# Editing an antibody Fv against a LysR-family helix-turn-helix protein

The site posed a mixed chemical problem: acidic and basic side chains lay among nonpolar ones, spread over helices, strands and loops. A binder had to cover the nonpolar surface while providing partners for any polar groups it buried. The target was a LysR-family regulatory helix-turn-helix protein from Pseudomonadota, possibly a single domain of it. All structures and binding effects were computed rather than measured, and may be mistaken.

Target sequence: MDWDNLRFFLELSRAKKLTVAARRLGVDHTTVARRVPALEKSLGQPLFIRDGSGYGPTEAGHRLLV

Starting Fv: VH: QVQLQESGPGLVKPSETLSLTCTVSGGSISVRNDAWGWIRQPPGKGLEWIGSIWASGSTNYNPSLKSRVTISVDTSKNQFSLKMNSMTAADTAVYYCARGALLYGEGVYYYDSPPFDYWGQGTLVTVSS VL: QSALTQPPSVSGAPGQRVAISCTGSSAVDGDLNAVHWYQQLPRTAPKLLIYGNSFRPSGVPDRFSGSQSGTSASLVITGLQPEDEADYFCQSEESDVNAEVFGTGTKVTVL

Binder residues carry HC (heavy chain) or LC (light chain), and unprefixed residues belong to the target. Numbering is sequential along each chain and follows no antibody scheme. Each trial was compared with the baseline, the best design up to that point.

## Trial 1: HC p.Asn33Glu

HC Asn33, in CDR-H1, only grazed Phe48 and Arg50. With glutamate there, predicted affinity was lower. The new side chain brushed Ile49 and Arg50 without forming a salt bridge, while HC Trp54 lost its packing on Arg50 and LC Asp29 left Arg23. The added charge probably cost desolvation without gaining a partner.

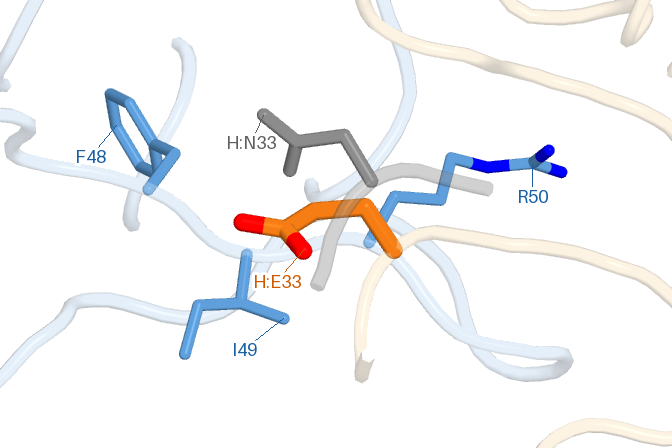
HC p.Asn33Glu beside Phe48, Ile49 and Arg50, with the old side chain gray, the new one orange and target residues blue. Dashes in these pictures mark polar contacts in a single prediction; the text goes by what most predictions agree on, which may be fewer bonds.

## Trial 2: HC p.Leu102Trp + HC p.Asp112Arg

In CDR-H3, HC Leu102 packed on Arg50 and Tyr55. HC Asp112 lay against Lys17 and Leu18 and hydrogen-bonded to the Leu18 backbone, Thr19 and Arg50. The pair was predicted to be very harmful. No reliable binding pose emerged. Added bulk or charge reversal near the basic target residues could have been responsible.

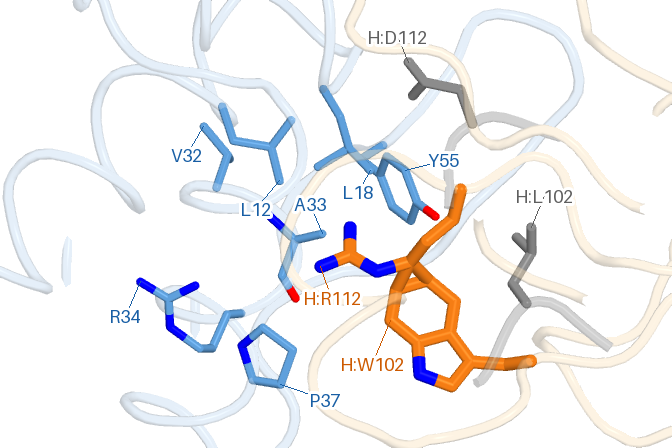
HC p.Leu102Trp + HC p.Asp112Arg, laid onto the earlier pose, with Leu18, Ala33, Pro37 and Tyr55 among the target residues.

## Trial 3: LC p.Asp29Glu + LC p.Ala34Asp

In CDR-L1, LC Asp29 rested on Arg23 and LC Ala34 scarcely reached His29. The variant outperformed in silico and became the baseline. LC Asp34 hydrogen-bonded to His29, whereas LC Glu29 had no lasting target contact and LC Asn33 lost its bond to Thr19. The histidine bond was a plausible source of the gain, but neither edit was tested alone.

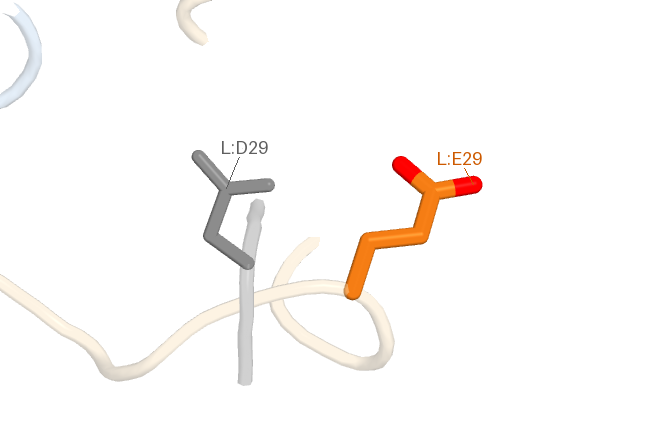
LC p.Asp29Glu, with the earlier binder laid onto the variant's pose and no target residue near enough to draw.

## Trial 4: HC p.Trp54Lys

HC Trp54, in CDR-H2, packed on Arg50 and Asp51. Lysine was expected to reduce affinity sharply. The complex could not be modelled with confidence. A flexible cation was probably a poor substitute for a flat ring beside an arginine.

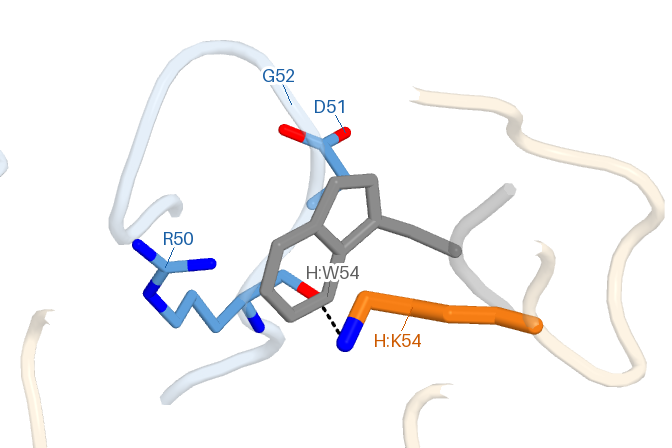
HC p.Trp54Lys with Arg50, Asp51 and Gly52.

## Trial 5: HC p.Asn33Arg + HC p.Trp54Val

In this baseline, HC Asn33 hydrogen-bonded to the Arg50 backbone and HC Trp54 covered Arg50 and Asp51. The modelled interaction became much weaker. HC Arg33 formed a salt bridge with Glu40, packed on Pro46 and Ile49 and bonded to the Phe48 backbone, but neighbouring HC Arg32 lost Pro46 and Phe48. HC Val54 hardly reached Arg50, and HC Asn60 lost its bond to Gly52. The new arginine apparently took over existing contacts while the ring's packing went unreplaced.

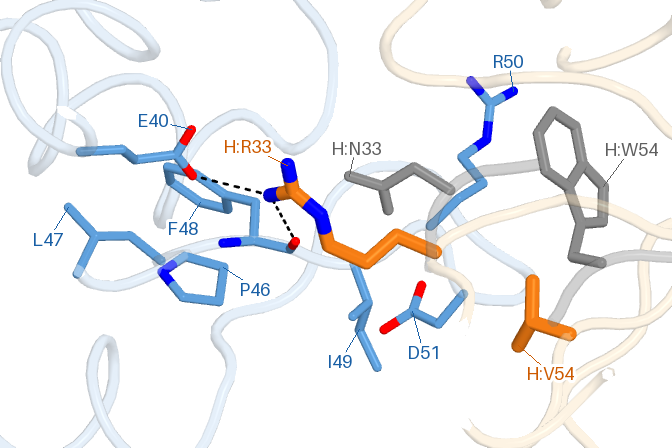
HC p.Asn33Arg + HC p.Trp54Val with Glu40 and the target stretch from Pro46 to Asp51.

## Trial 6: HC p.Ser56Tyr

HC Ser56, in CDR-H2, made only marginal contact with Arg50 and Asp51. Tyrosine was predicted to be harmless, with no clear benefit, and was not kept. Its ring packed on Ile49, a contact perhaps too peripheral to matter.

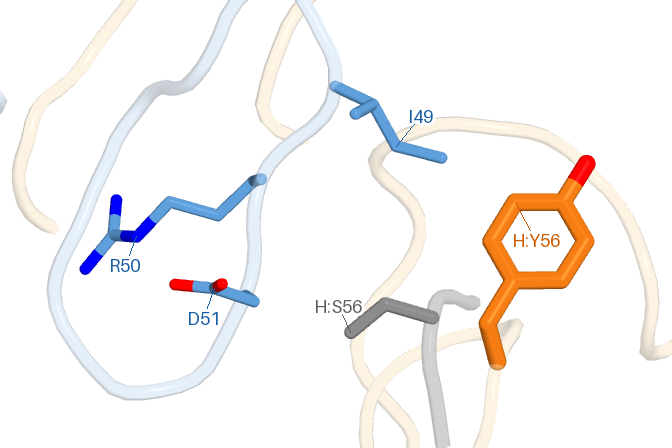
HC p.Ser56Tyr with Ile49, Arg50 and Asp51.

## Trial 7: HC p.Ser58Thr

HC Ser58, also in CDR-H2, hydrogen-bonded to the Gly52 backbone. Predicted affinity was about the same with threonine, and the baseline stood. HC Thr58 kept that bond and added packing on Asp51, suggesting that the shared hydroxyl mattered more than the extra methyl.

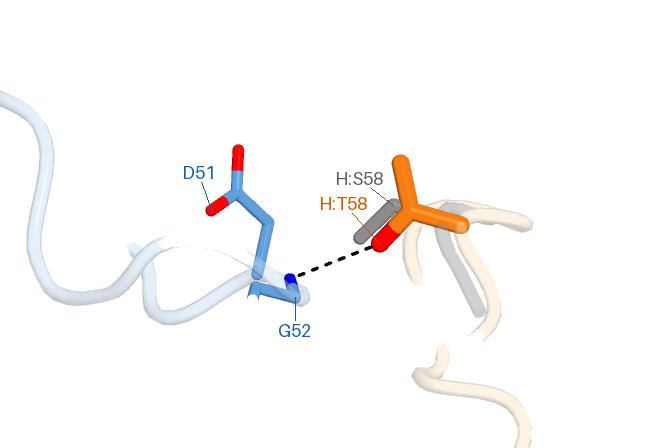
HC p.Ser58Thr with Asp51 and Gly52.

## Trial 8: HC p.Trp54Tyr

The indole of HC Trp54 lay on Arg50 and Asp51. Tyrosine was predicted to be helpful and entered the baseline. It covered both residues and also Gly52, a contact tryptophan had made in the starting design. In CDR-H3, HC Leu102 exchanged packing on Tyr55 for a backbone hydrogen bond, HC Tyr110 reached Phe48, and the HC Tyr111 backbone bonded to Arg50. The smaller ring may have let both loops settle more closely.

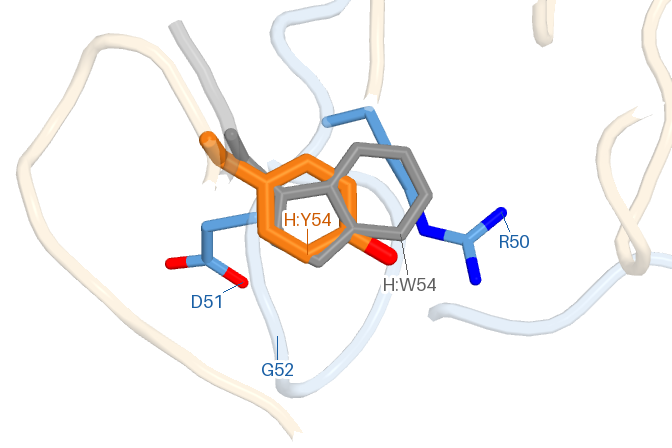
HC p.Trp54Tyr with Arg50, Asp51 and Gly52.

## Trial 9: LC p.Asp34Thr + LC p.Asn98Asp

LC Asp34 hydrogen-bonded to His29 and packed against it, while LC Asn98, in CDR-L3, bonded to Lys17. The pair underperformed in silico. LC Thr34 kept the bond but lost the packing, and LC Asp98 formed a salt bridge with Lys17. That bridge, possibly weakened by solvent, may not have offset the poorer fit at His29.

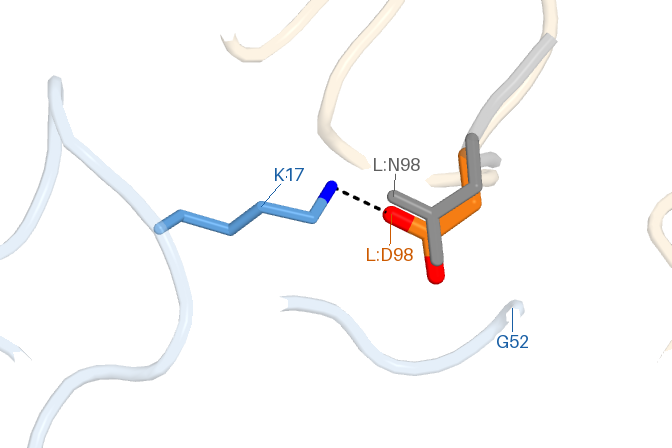
LC p.Asn98Asp with Lys17 and Gly52.

## Trial 10: HC p.Tyr111Met

HC Tyr111 bonded to Arg50 and Tyr55 through its own backbone. Methionine was expected to reduce affinity. Both bonds survived, although LC Asp34 stopped packing on His29. The local contacts did not explain the result; the tyrosine may have helped to shape the binder's loops.

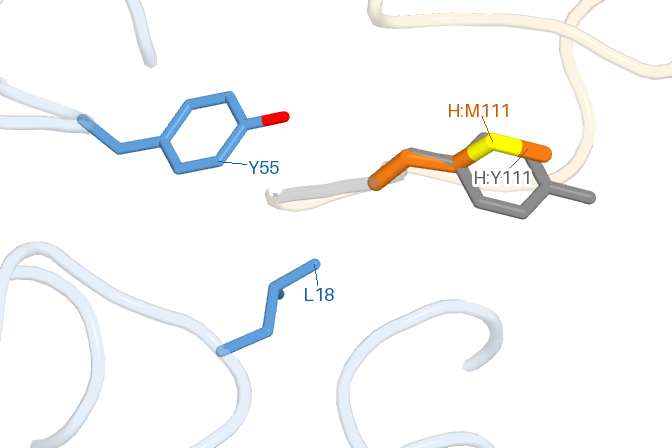
HC p.Tyr111Met with Leu18 and Tyr55.

## Trial 11: HC p.Tyr54His + HC p.Tyr109Asp

HC Tyr54 covered Arg50, Asp51 and Gly52, and HC Tyr109, in CDR-H3, lay on Ala33 and Arg34. The modelled interaction weakened. HC His54 no longer reached Gly52, and HC Asp109 kept only Ala33, forming no salt bridge with Arg34. LC Glu93 gained a bridge to Arg50, but reduced packing at either edited position probably outweighed it.

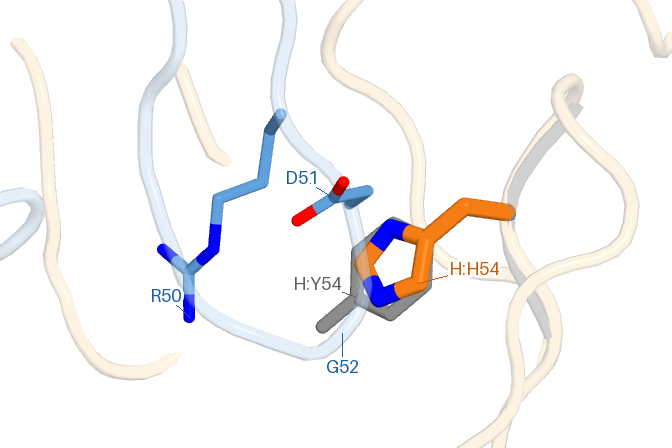
HC p.Tyr54His with Arg50, Asp51 and Gly52.

## Trial 12: HC p.Tyr54Phe

HC Tyr54 packed along Arg50, Asp51 and Gly52. Removing its hydroxyl left predicted affinity essentially unchanged, and tyrosine stayed in the baseline. Phenylalanine made the same contacts, implying that the six-membered ring did the work.

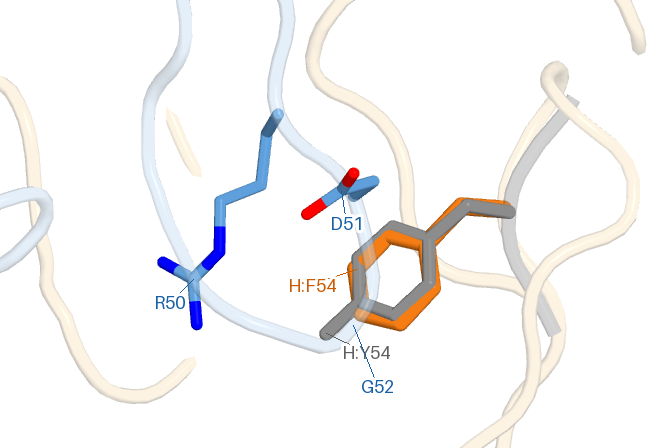
HC p.Tyr54Phe with Arg50, Asp51 and Gly52.

## Trial 13: HC p.Tyr54His + HC p.Leu102Glu

HC Tyr54 spanned Arg50 to Gly52, while HC Leu102 packed on Arg50 and bonded through its backbone to Tyr55. This variant underperformed badly in silico. HC His54 retained only Asp51, and HC Glu102 skimmed Arg50 and Tyr55. HC Leu103 left Pro37, and HC Tyr110 traded packing on Glu40 for Leu12 and Ala33. Uncovering Arg50 at both positions, with no salt bridge in return, was a likely cause.

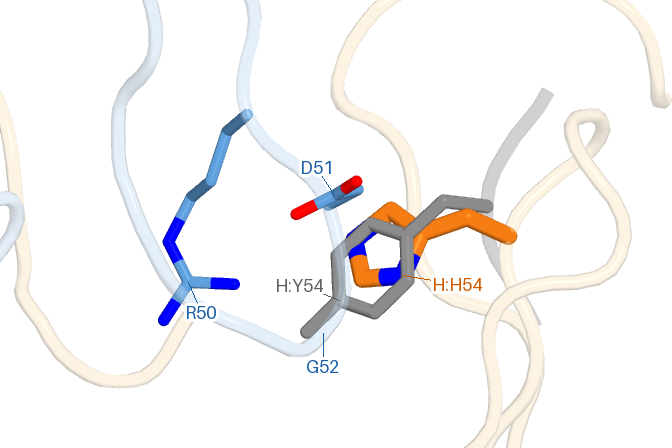
HC p.Tyr54His with target residues Arg50 to Gly52.

## Trial 14: HC p.Tyr111Arg + LC p.Asn33Arg

HC Tyr111 used its backbone to bond with Arg50 and Tyr55, and LC Asn33, in CDR-L1, rested on Thr19. Predicted affinity was far lower. HC Arg111 kept the backbone bonds and LC Arg33 added a bond to Thr19, but HC Leu102 lost Tyr55, HC Leu103 lost Pro37 and LC Asp34 lost its packing on His29. Extra positive charge near a basic patch, or loss of the tyrosine ring, may have unsettled the loops.

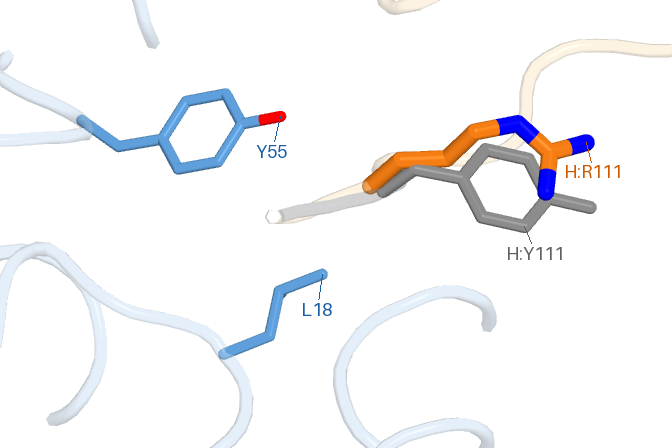
HC p.Tyr111Arg with Leu18 and Tyr55.

## Trial 15: HC p.Arg32Leu + HC p.Tyr111Trp

HC Arg32, in CDR-H1, packed on Pro46 and Ile49 and hydrogen-bonded to the Phe48 and Arg50 backbones. The HC Tyr111 backbone bonded to Arg50 and Tyr55. Together the edits were predicted to be harmful. HC Leu32 kept only Ile49, whereas HC Trp111 preserved its bonds and added packing on Arg50. The lost arginine contacts offered the simplest explanation, although tryptophan could have contributed.

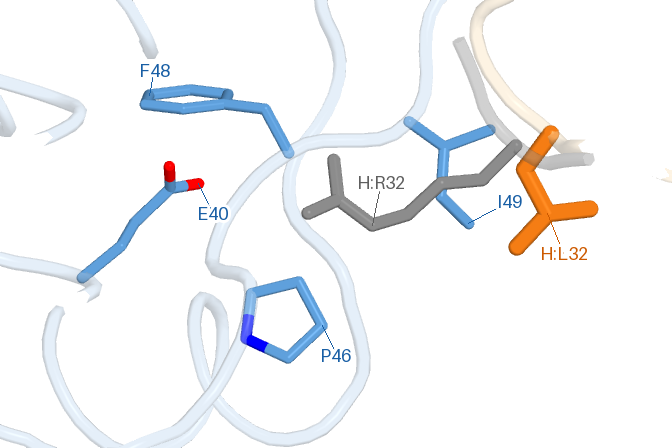
HC p.Arg32Leu with Glu40, Pro46, Phe48 and Ile49.

## Trial 16: HC p.Ser58Lys + HC p.Leu102Trp

HC Ser58 bonded to the Gly52 backbone, and HC Leu102 contacted Arg50 and Tyr55. The modelled interaction weakened greatly. HC Lys58 bonded to Ser53 instead, and HC Trp102 stayed on Arg50 but lost Tyr55. HC Arg32 left Pro46, HC Leu103 left Pro37 and HC Tyr111 lost its bond to Arg50. Such scattered losses suggested that one or both larger side chains had shifted the fit.

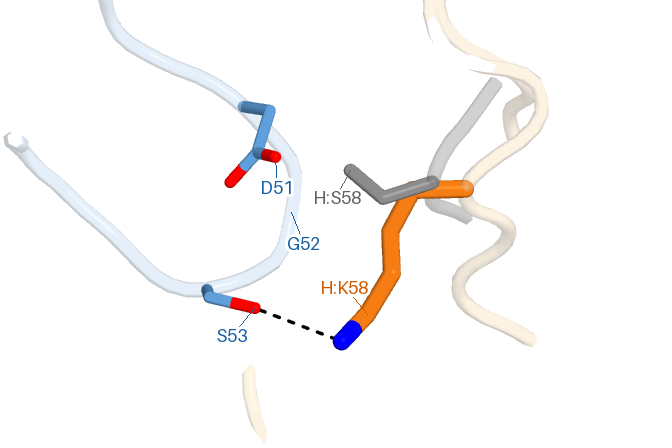
HC p.Ser58Lys with Asp51, Gly52 and Ser53.

## Trial 17: HC p.Leu102Glu + HC p.Asp112Glu

HC Leu102 contacted Arg50 and Tyr55, and HC Asp112 engaged Lys17, Leu18, Thr19 and Arg50. The combination was expected to reduce affinity. HC Glu112 kept those partners and added a salt bridge with Lys17, but HC Glu102 left Arg50 and only grazed Tyr55. Packing on Arg34, Pro37 and Pro46 was lost elsewhere. As in trial 13, glutamate seemed unable to replace leucine's nonpolar contact, though its effect was not isolated.

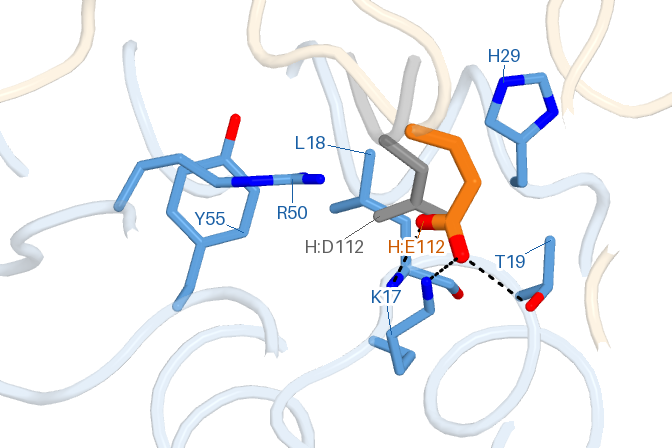
HC p.Asp112Glu with Lys17, Leu18, Thr19, His29, Arg50 and Tyr55.

## Trial 18: HC p.Tyr54Phe + HC p.Val108Gly

HC Tyr54 covered Arg50 to Gly52, while HC Val108, in CDR-H3, lightly touched Ala33 and Pro37. The pair was expected to enhance affinity and became the baseline. Contacts at both positions were unchanged and did not explain the gain. Because phenylalanine alone had been neutral in trial 12, the result pointed to glycine, by itself or in combination. It may have relieved backbone strain in the loop.

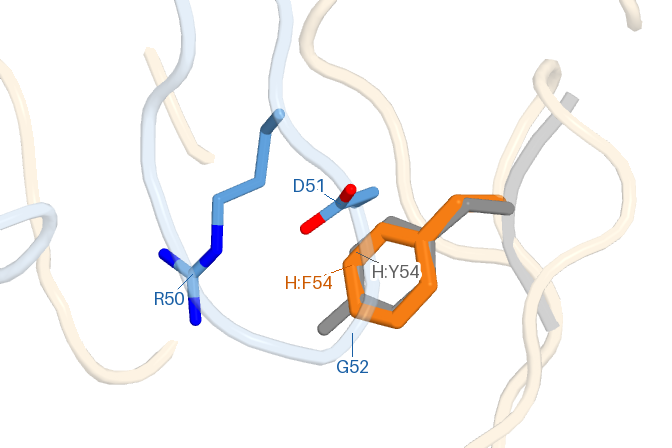
HC p.Tyr54Phe with target residues Arg50 to Gly52.

## The final design

The best design carried HC p.Trp54Phe + HC p.Val108Gly + LC p.Asp29Glu + LC p.Ala34Asp. It far outperformed the starting Fv in silico, and its interface was predicted with confidence.

Final Fv: VH: QVQLQESGPGLVKPSETLSLTCTVSGGSISVRNDAWGWIRQPPGKGLEWIGSIFASGSTNYNPSLKSRVTISVDTSKNQFSLKMNSMTAADTAVYYCARGALLYGEGGYYYDSPPFDYWGQGTLVTVSS VL: QSALTQPPSVSGAPGQRVAISCTGSSAVEGDLNDVHWYQQLPRTAPKLLIYGNSFRPSGVPDRFSGSQSGTSASLVITGLQPEDEADYFCQSEESDVNAEVFGTGTKVTVL

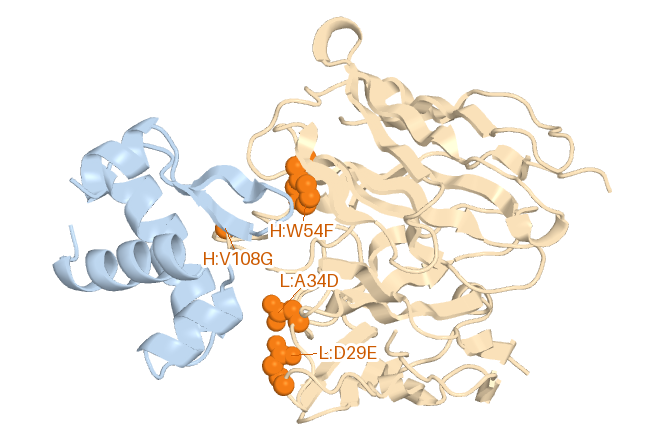
The whole final complex, with the target pale blue, the binder pale orange and side chains that differ from the start as orange spheres.

## What this target wants from a binder

The predictions favored a six-membered aromatic ring at HC 54, either phenylalanine or tyrosine, lying across Arg50 to Gly52. Around it they favored leucine at HC 102 against Arg50 and a small hydroxyl side chain at HC 58 for the Gly52 backbone, which HC Asn60 also bound. HC Arg32 held the Pro46 to Arg50 stretch and formed a salt bridge with Glu40.

CDR-H3 carried much of the remaining modelled interface. HC Tyr110, never edited, packed among Leu18, Val36, Pro37, Phe48 and Tyr55 and bonded to Glu40. The predictions favored keeping tyrosine at HC 109 and HC 111 and aspartate at HC 112, beside Leu18 and Thr19, with glycine at HC 108. In the light chain, the favored arrangement placed LC Asp34 on His29, with LC Glu93 and LC Asn98 on Lys17. Several of these preferences rested on paired edits and were correspondingly less certain.

The predictions argued against lysine at HC 54 and glutamate at HC 33. Less directly, they disfavored valine or histidine at HC 54, tryptophan or glutamate at HC 102, and added positive charge near Lys17 and Arg50. No variant whose edited residue gained a salt bridge improved on its baseline, so the predictions favored preserving ring packing and backbone hydrogen bonds over adding charge pairs.